# A helical minibinder against RsfS

A tryptophan on a strand of RsfS, the ribosomal silencing factor of Gammaproteobacteria, marks the site examined here. Around it lie hydrophobic side chains, acidic residues and a second tryptophan on a helix. A 68-residue minibinder meets this surface with its first and third helices.

Target: MQINYLKEIVIAALEEIKGQNIKILDVTNLTDIADYMIISSGTSHRQVRALANEIVEKCKAAGCPPISVEGEQHGEWVLVDIGAIITHIMLPEVRNFYCLEKLWDNSLLVEIENIS

Starting binder: MTEEQRKELNFVMQLLMSKVLIRLREGESEEEVEKEVRRVFKEYEDYGDIEGIMEKFLKFVFKPFRQQ

Folding the sequences together gives this model.
């Protein structure tokens, strides 16, 4: 119940600040560390930071302050780690370059083990 | 390494890769990033040959920044 509530808080924050292309990935079958990975886009550095800040503030108000926030300074790619929910907020060009959705579907460990 | 340990390590590595890439894009040095990577991987040292995996992980994340 709390996890679904927290997920809805994050989604609402993204929608309120008009985050684009929100994708929600249920990762409970892959790990016990987190339940959801959420990816969204902001069209400017300012919007990316605003999206991240809204998530941080709403999650703090719900009693779930972030474990960490990465990338807020530049606002190109902000990662908000709340433990159960990992949220990436990215400029569209950065998101397209890294294609996190595809990497998430592949085993990174397998790829790493195969490096000479 | 058990199947459960592999799944956990895989997720941890994906999250760490994202954090490392963000920090490198913002100009953090390879030395500072390597310290964080080593700190995280140390928590999993009992899973197996973690040092080897970590060294390959470092090669993987640094490679895009070394082709200048």
């Amino acid at each position: 119940m709390q996890i679904n509530y927290l997920k809805e808080i994050v989604i609402a924050a993204l929608e309120e600040i008009k985050g684009q292309n929100i994708k929600i990935l249920d990762v409970t079958n892959l790990t016990d560390i987190a339940d959801y990975m959420i990816i969204s886009s902001g069209t400017s550095h300012r919007q990316v930071r605003a999206l991240a800040n809204e998530i941080v503030e709403k999650c703090k108000a719900a009693g779930c302050p972030p474990i960490s926030v990465e990338g807020e300074q530049h606002g190109e790619w902000v990662l908000v780690d709340i433990g159960a929910i990992i949220t990436h907020i990215m400029l569209p060009e950065v998101r397209n370059f890294y294609c996190l959705e595809k990497l998430w579907d592949n085993s990174l460990l397998v790829e790493i083990e195969n490096i000479s | 390494m058990t199947e459960e340990q592999r799944k956990e390590l895989n997720f941890v590595m994906q999250l760490l890769m994202s954090k490392v890439l963000i920090r490198l894009r913002e100009g953090e040095s390879e030395e500072e990033v390597e310290k964080e990577v080593r700190r995280v991987f140390k928590e999993y040292e009992d899973y197996g040959d973690i040092e080897g995996i970590m060294e390959k992980f470092l090669k993987f994340v640094f490679k895009p920044f070394r082709q200048q």

All structures and changes in binding described here are computed, and none has been measured. Each mutant is built on, and compared with, the working design, the best one so far.

## Along helix 1 and across to helix 3

The mutant Q14L is predicted to bind more tightly than the starting design. On binder helix 1, the glutamine rests against the target's W104 and L108. Leucine keeps these neighbours and adds M37 and L103, probably suiting this oily patch better than a polar amide. The edit is kept.

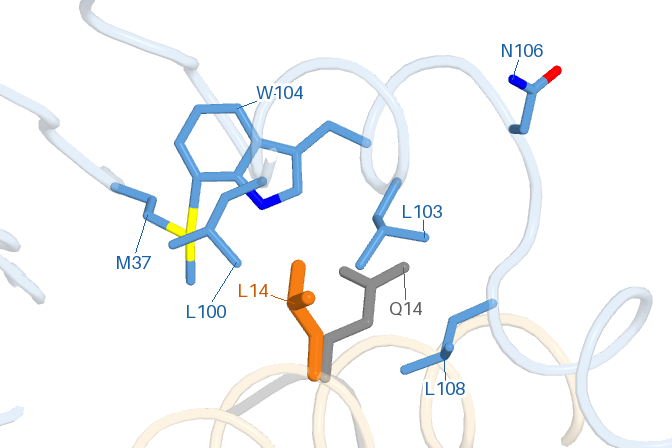
Q14L beside target M37, L103, W104 and L108, with the old side chain gray, the new one orange and target residues blue. Only one of the repeated predictions is pictured each time, with dashes for its possible hydrogen bonds; a bond that most other predictions lack is treated as absent in the text.

With R25V, predicted binding is reduced. Further along helix 1, the arginine forms a salt bridge with target E76 and lies against V94 and Y98. Short, uncharged valine hardly reaches the target, which likely explains the loss. R25 stays.

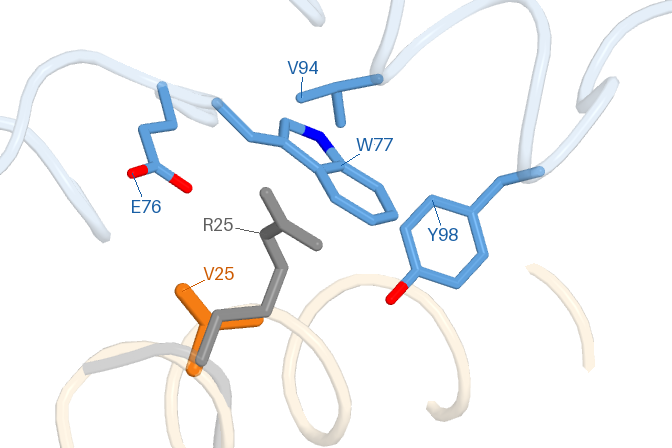
R25V near target E76, W77, V94 and Y98.

M13L/L15H/F60Y improves predicted binding. L13 draws back from the target's L108, L109 and I112. H15 keeps the contacts with target L79 and I86 and adds a hydrogen bond to D81. On helix 3, Y60 preserves the ring's packing and hydrogen-bonds to target E111. The new polar contacts may help, but no single edit can be credited. All three enter the working design.

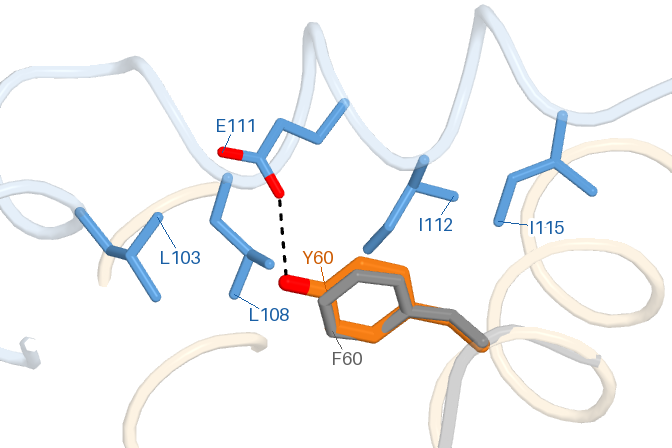
F60Y among target L108, E111, I112 and I115.

I53L leaves predicted binding essentially unchanged. Both isomers sit against target L109 from helix 3, so their difference in branching seems to matter little. The working design keeps I53.

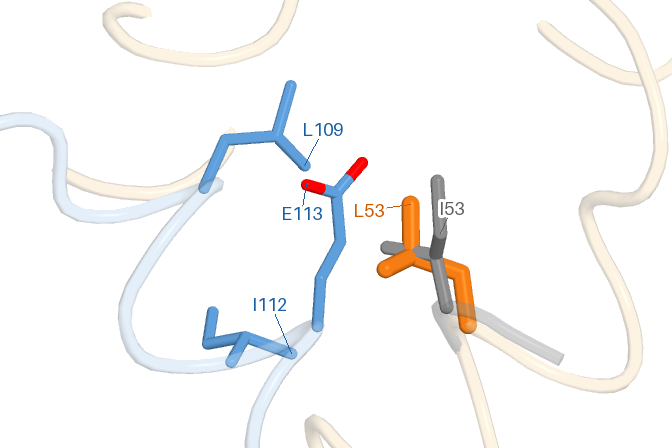
I53L beside target L109, I112 and E113.

The mutant K7N/R25Y/K59T is predicted to bind more weakly. N7 only grazes target L30, and T59 loses the lysine's hydrogen bond to the backbone of target S116. Y25 packs and hydrogen-bonds with target Y98 but gives up the E76 salt bridge. Any of these losses could contribute, and the set is dropped.

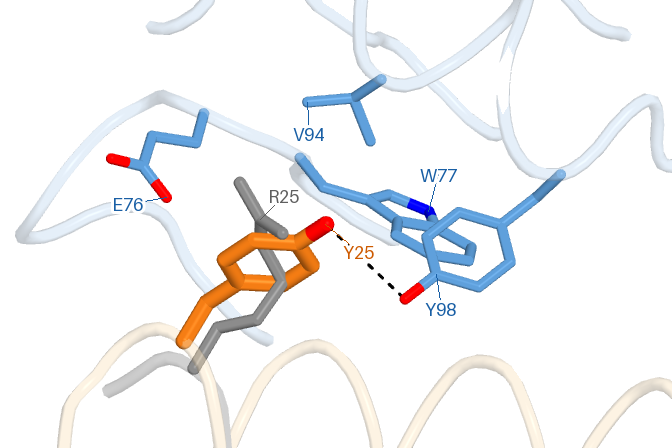
R25Y near target E76, V94 and Y98.

## The target's strands and neighbouring helices

Predicted binding falls sharply with I22R. The isoleucine, on helix 1, covers target E70, W77 and L79. Arginine gains a salt bridge to E70 but leaves L79, while the binder's R23 loses its own bridge to E70. The edit apparently sacrifices hydrophobic packing to compete for a partner already taken, and it is discarded.

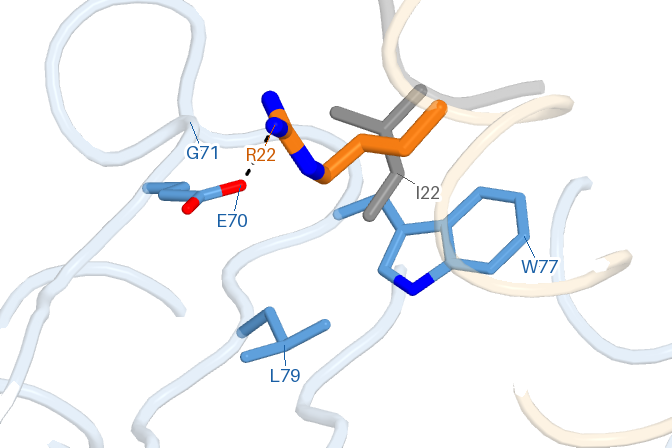
I22R beside target E70, W77 and L79.

S18Q is also predicted to bind much more weakly. The small serine sits against target W77. Glutamine reaches further, touching L100 and hydrogen-bonding to H88, but the binder's N10, F11 and L14 lose contacts. The longer side chain may be wedging helix 1 out of place. S18 remains.

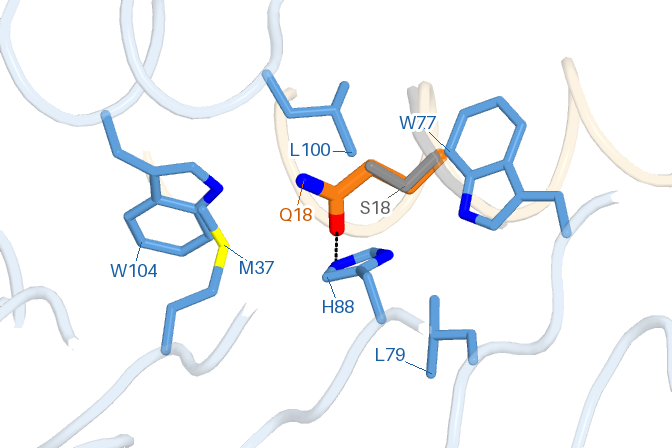
S18Q among target W77, H88 and L100.

For L14V/R25L/E26L, predicted binding is reduced. V14 falls short of target M37, L25 cannot pair with E76, and L26 loses the glutamate's hydrogen bonds to the backbone of target Q73 and H74. Each edit removes an interaction, so the cost cannot be assigned to one. None is kept.

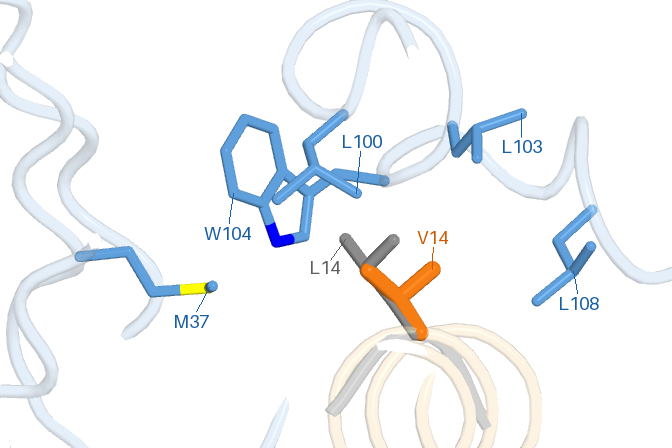
L14V facing target M37, L103, W104 and L108.

## The rim of the site

P64K brings a large improvement in predicted binding. The proline in helix 3 has no steady contact with the target, and lysine only brushes target F97 and Y98, so local contacts do not explain the gain. Far away, the binder's E8 acquires hydrogen bonds to target T31 and the L30 backbone. Proline disrupts helices, and replacing it may let the binder settle differently. K64 joins the working design.

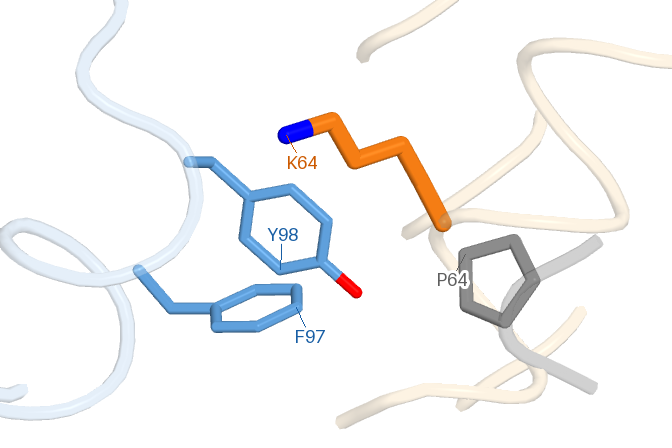
P64K near target F97 and Y98.

The mutant F11Y is predicted to bind more weakly. Early in helix 1, the phenylalanine nestles against target V27, T31 and A34. Tyrosine trades T31 for I33 and W104, with no hydrogen bond to the target appearing for its hydroxyl. An unpartnered polar group may be unwelcome here, and F11 stays.

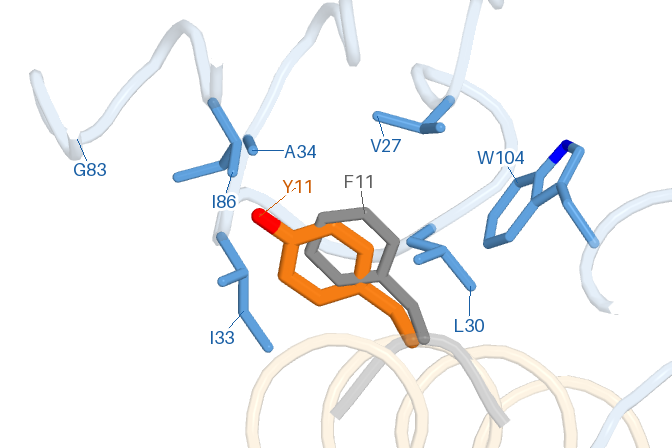
F11Y among target V27, I33, A34 and W104.

## Around W77 and the acidic loop

K19R makes no appreciable difference to predicted binding. The lysine on helix 1 already lies against target E70, and arginine adds a salt bridge there. The binder's R23 also pairs with E70, so another bridge may offer little. K19 is retained.

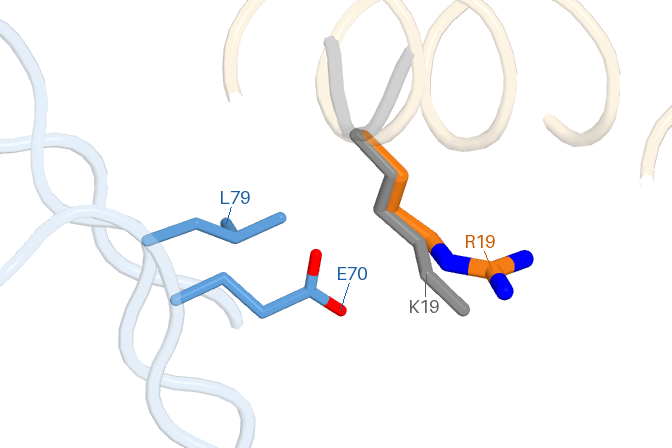
K19R beside target E70 and L79.

With S18F, predicted binding is greatly reduced. The ring keeps the serine's contact with target W77 and adds H88, L100 and L103, but the binder's K7 and E8 lose contacts with the target loop at L30 and T31. A polar and an aromatic replacement have now both fared badly, which points to size as the problem. The edit is dropped.

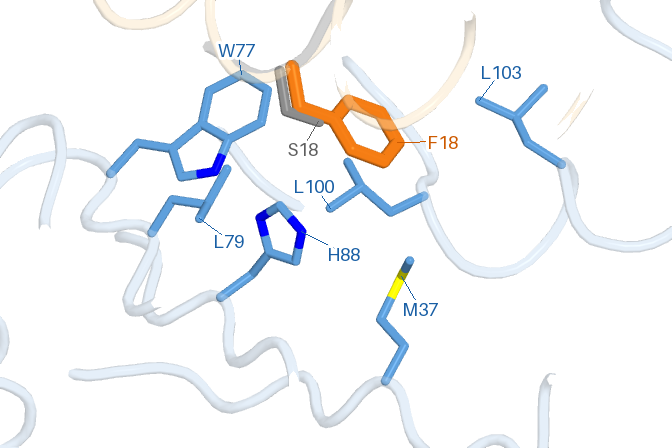
S18F among target W77, H88, L100 and L103.

E26R is predicted to bind far more weakly. The glutamate, late in helix 1, lies along target G71, Q73 and H74, hydrogen-bonding to the loop's backbone. Arginine loses those bonds and forms a salt bridge with target E70. A carboxylate can accept hydrogen bonds from backbone amides and arginine's side chain cannot, a likely reason for the drop. E26 stays.

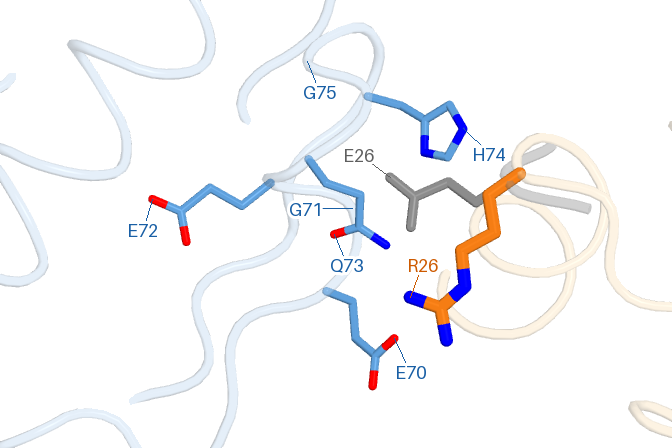
E26R beside target E70 and the loop from G71 to G75.

## The target's tail and the face of helix 1

K7M/F57L/Y60K reduces predicted binding. M7 still touches target L30, and L57 still touches I112. K60 replaces the tyrosine's hydrogen bond to target E111 with a salt bridge but loses contact with I112. Removing two aromatic rings may thin the packing of helix 3, though the edits are not tested separately. The set is left behind.

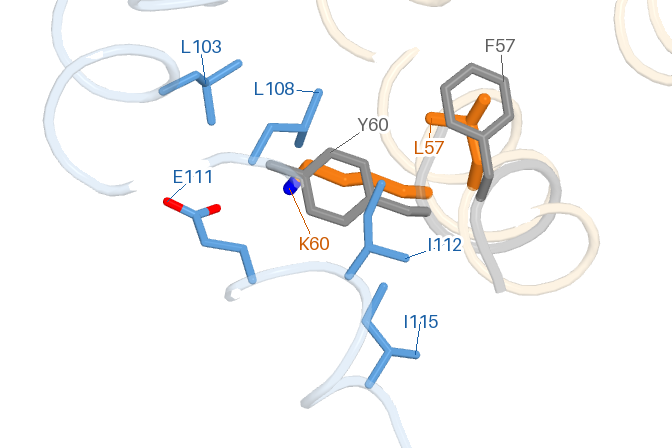
Y60K and F57L near target L108, E111, I112 and I115.

The mutant L14M/R23L/K59V is predicted to bind more weakly. M14 misses target M37, L23 gives up the salt bridge with E70, and V59 loses the hydrogen bond to the S116 backbone. With losses at separate places, the cause is unresolved. The working design stands.

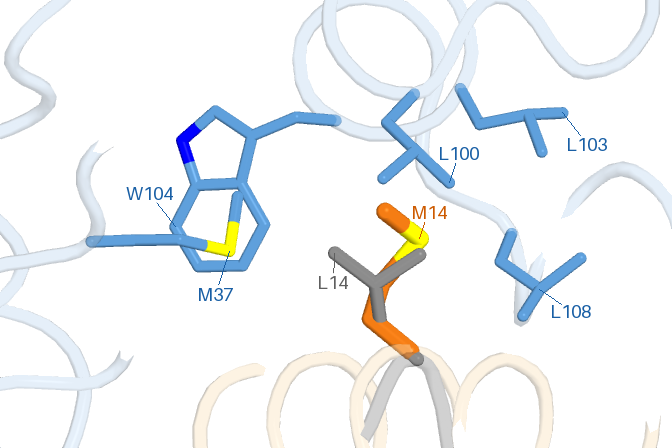
L14M facing target M37, L103, W104 and L108.

R23L alone also lowers predicted binding. Leucine scarcely touches target E70, the arginine's salt-bridge partner, and the binder's E8 loses its hydrogen bonds to target L30 and T31. This edit could therefore account for the previous mutant's loss, leaving the effects of L14M and K59V uncertain. R23 is kept.

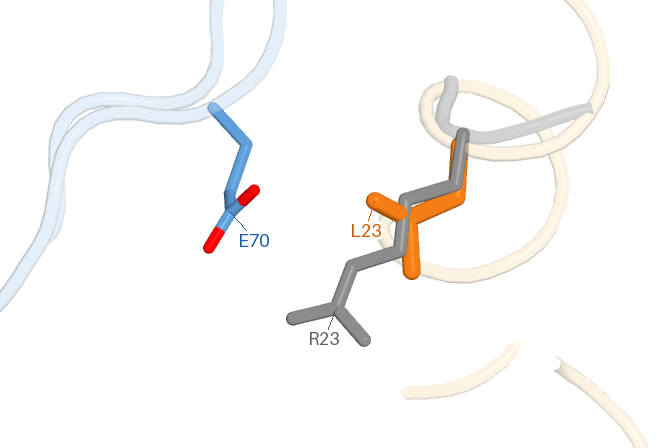
R23L beside target E70.

## The whole interface

The best design carries M13L/Q14L/L15H/F60Y/P64K. It is predicted to bind much more tightly than the start, and its interface is modelled with confidence, although the hydrogen bond from binder H15 to target D81 does not persist.

Final binder: MTEEQRKELNFVLLHLMSKVLIRLREGESEEEVEKEVRRVFKEYEDYGDIEGIMEKFLKYVFKKFRQQ

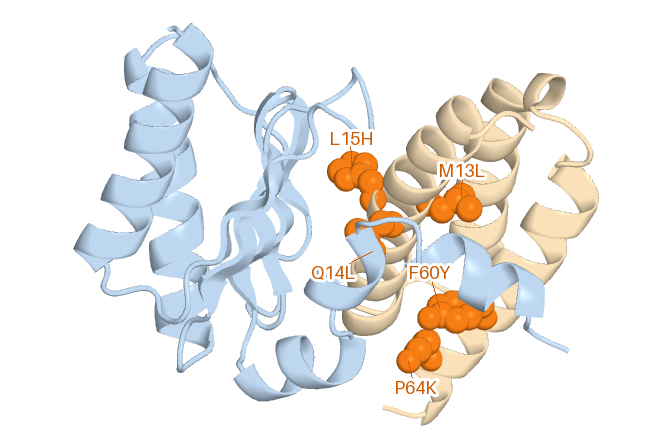
The final complex, with the target pale blue, the binder pale orange and side chains that differ from the start as orange spheres.

The predictions favor a hydrophobic face on helix 1: phenylalanine at binder position 11, leucine at 14 against target M37 and W104, and isoleucine at 22 over target W77 and L79. Between them, position 18 does best with a small serine.

Beside this face, they favor binder arginines at 23 and 25, paired with target E70 and E76, and glutamate at 26 to hold the loop backbone. On helix 3, lysine does much better than proline at 64. The binder's F57, K59 and Y60 cover the target's tail, though their edits are tested only in combination. Similar side chains appear interchangeable at 19 and 53.

The changes to avoid, by these predictions, are bulk at binder position 18, a hydroxyl on the ring at 11, hydrophobic replacements for the paired arginines, and arginine at 22 or 26, where a new salt bridge to target E70 comes at the expense of existing contacts.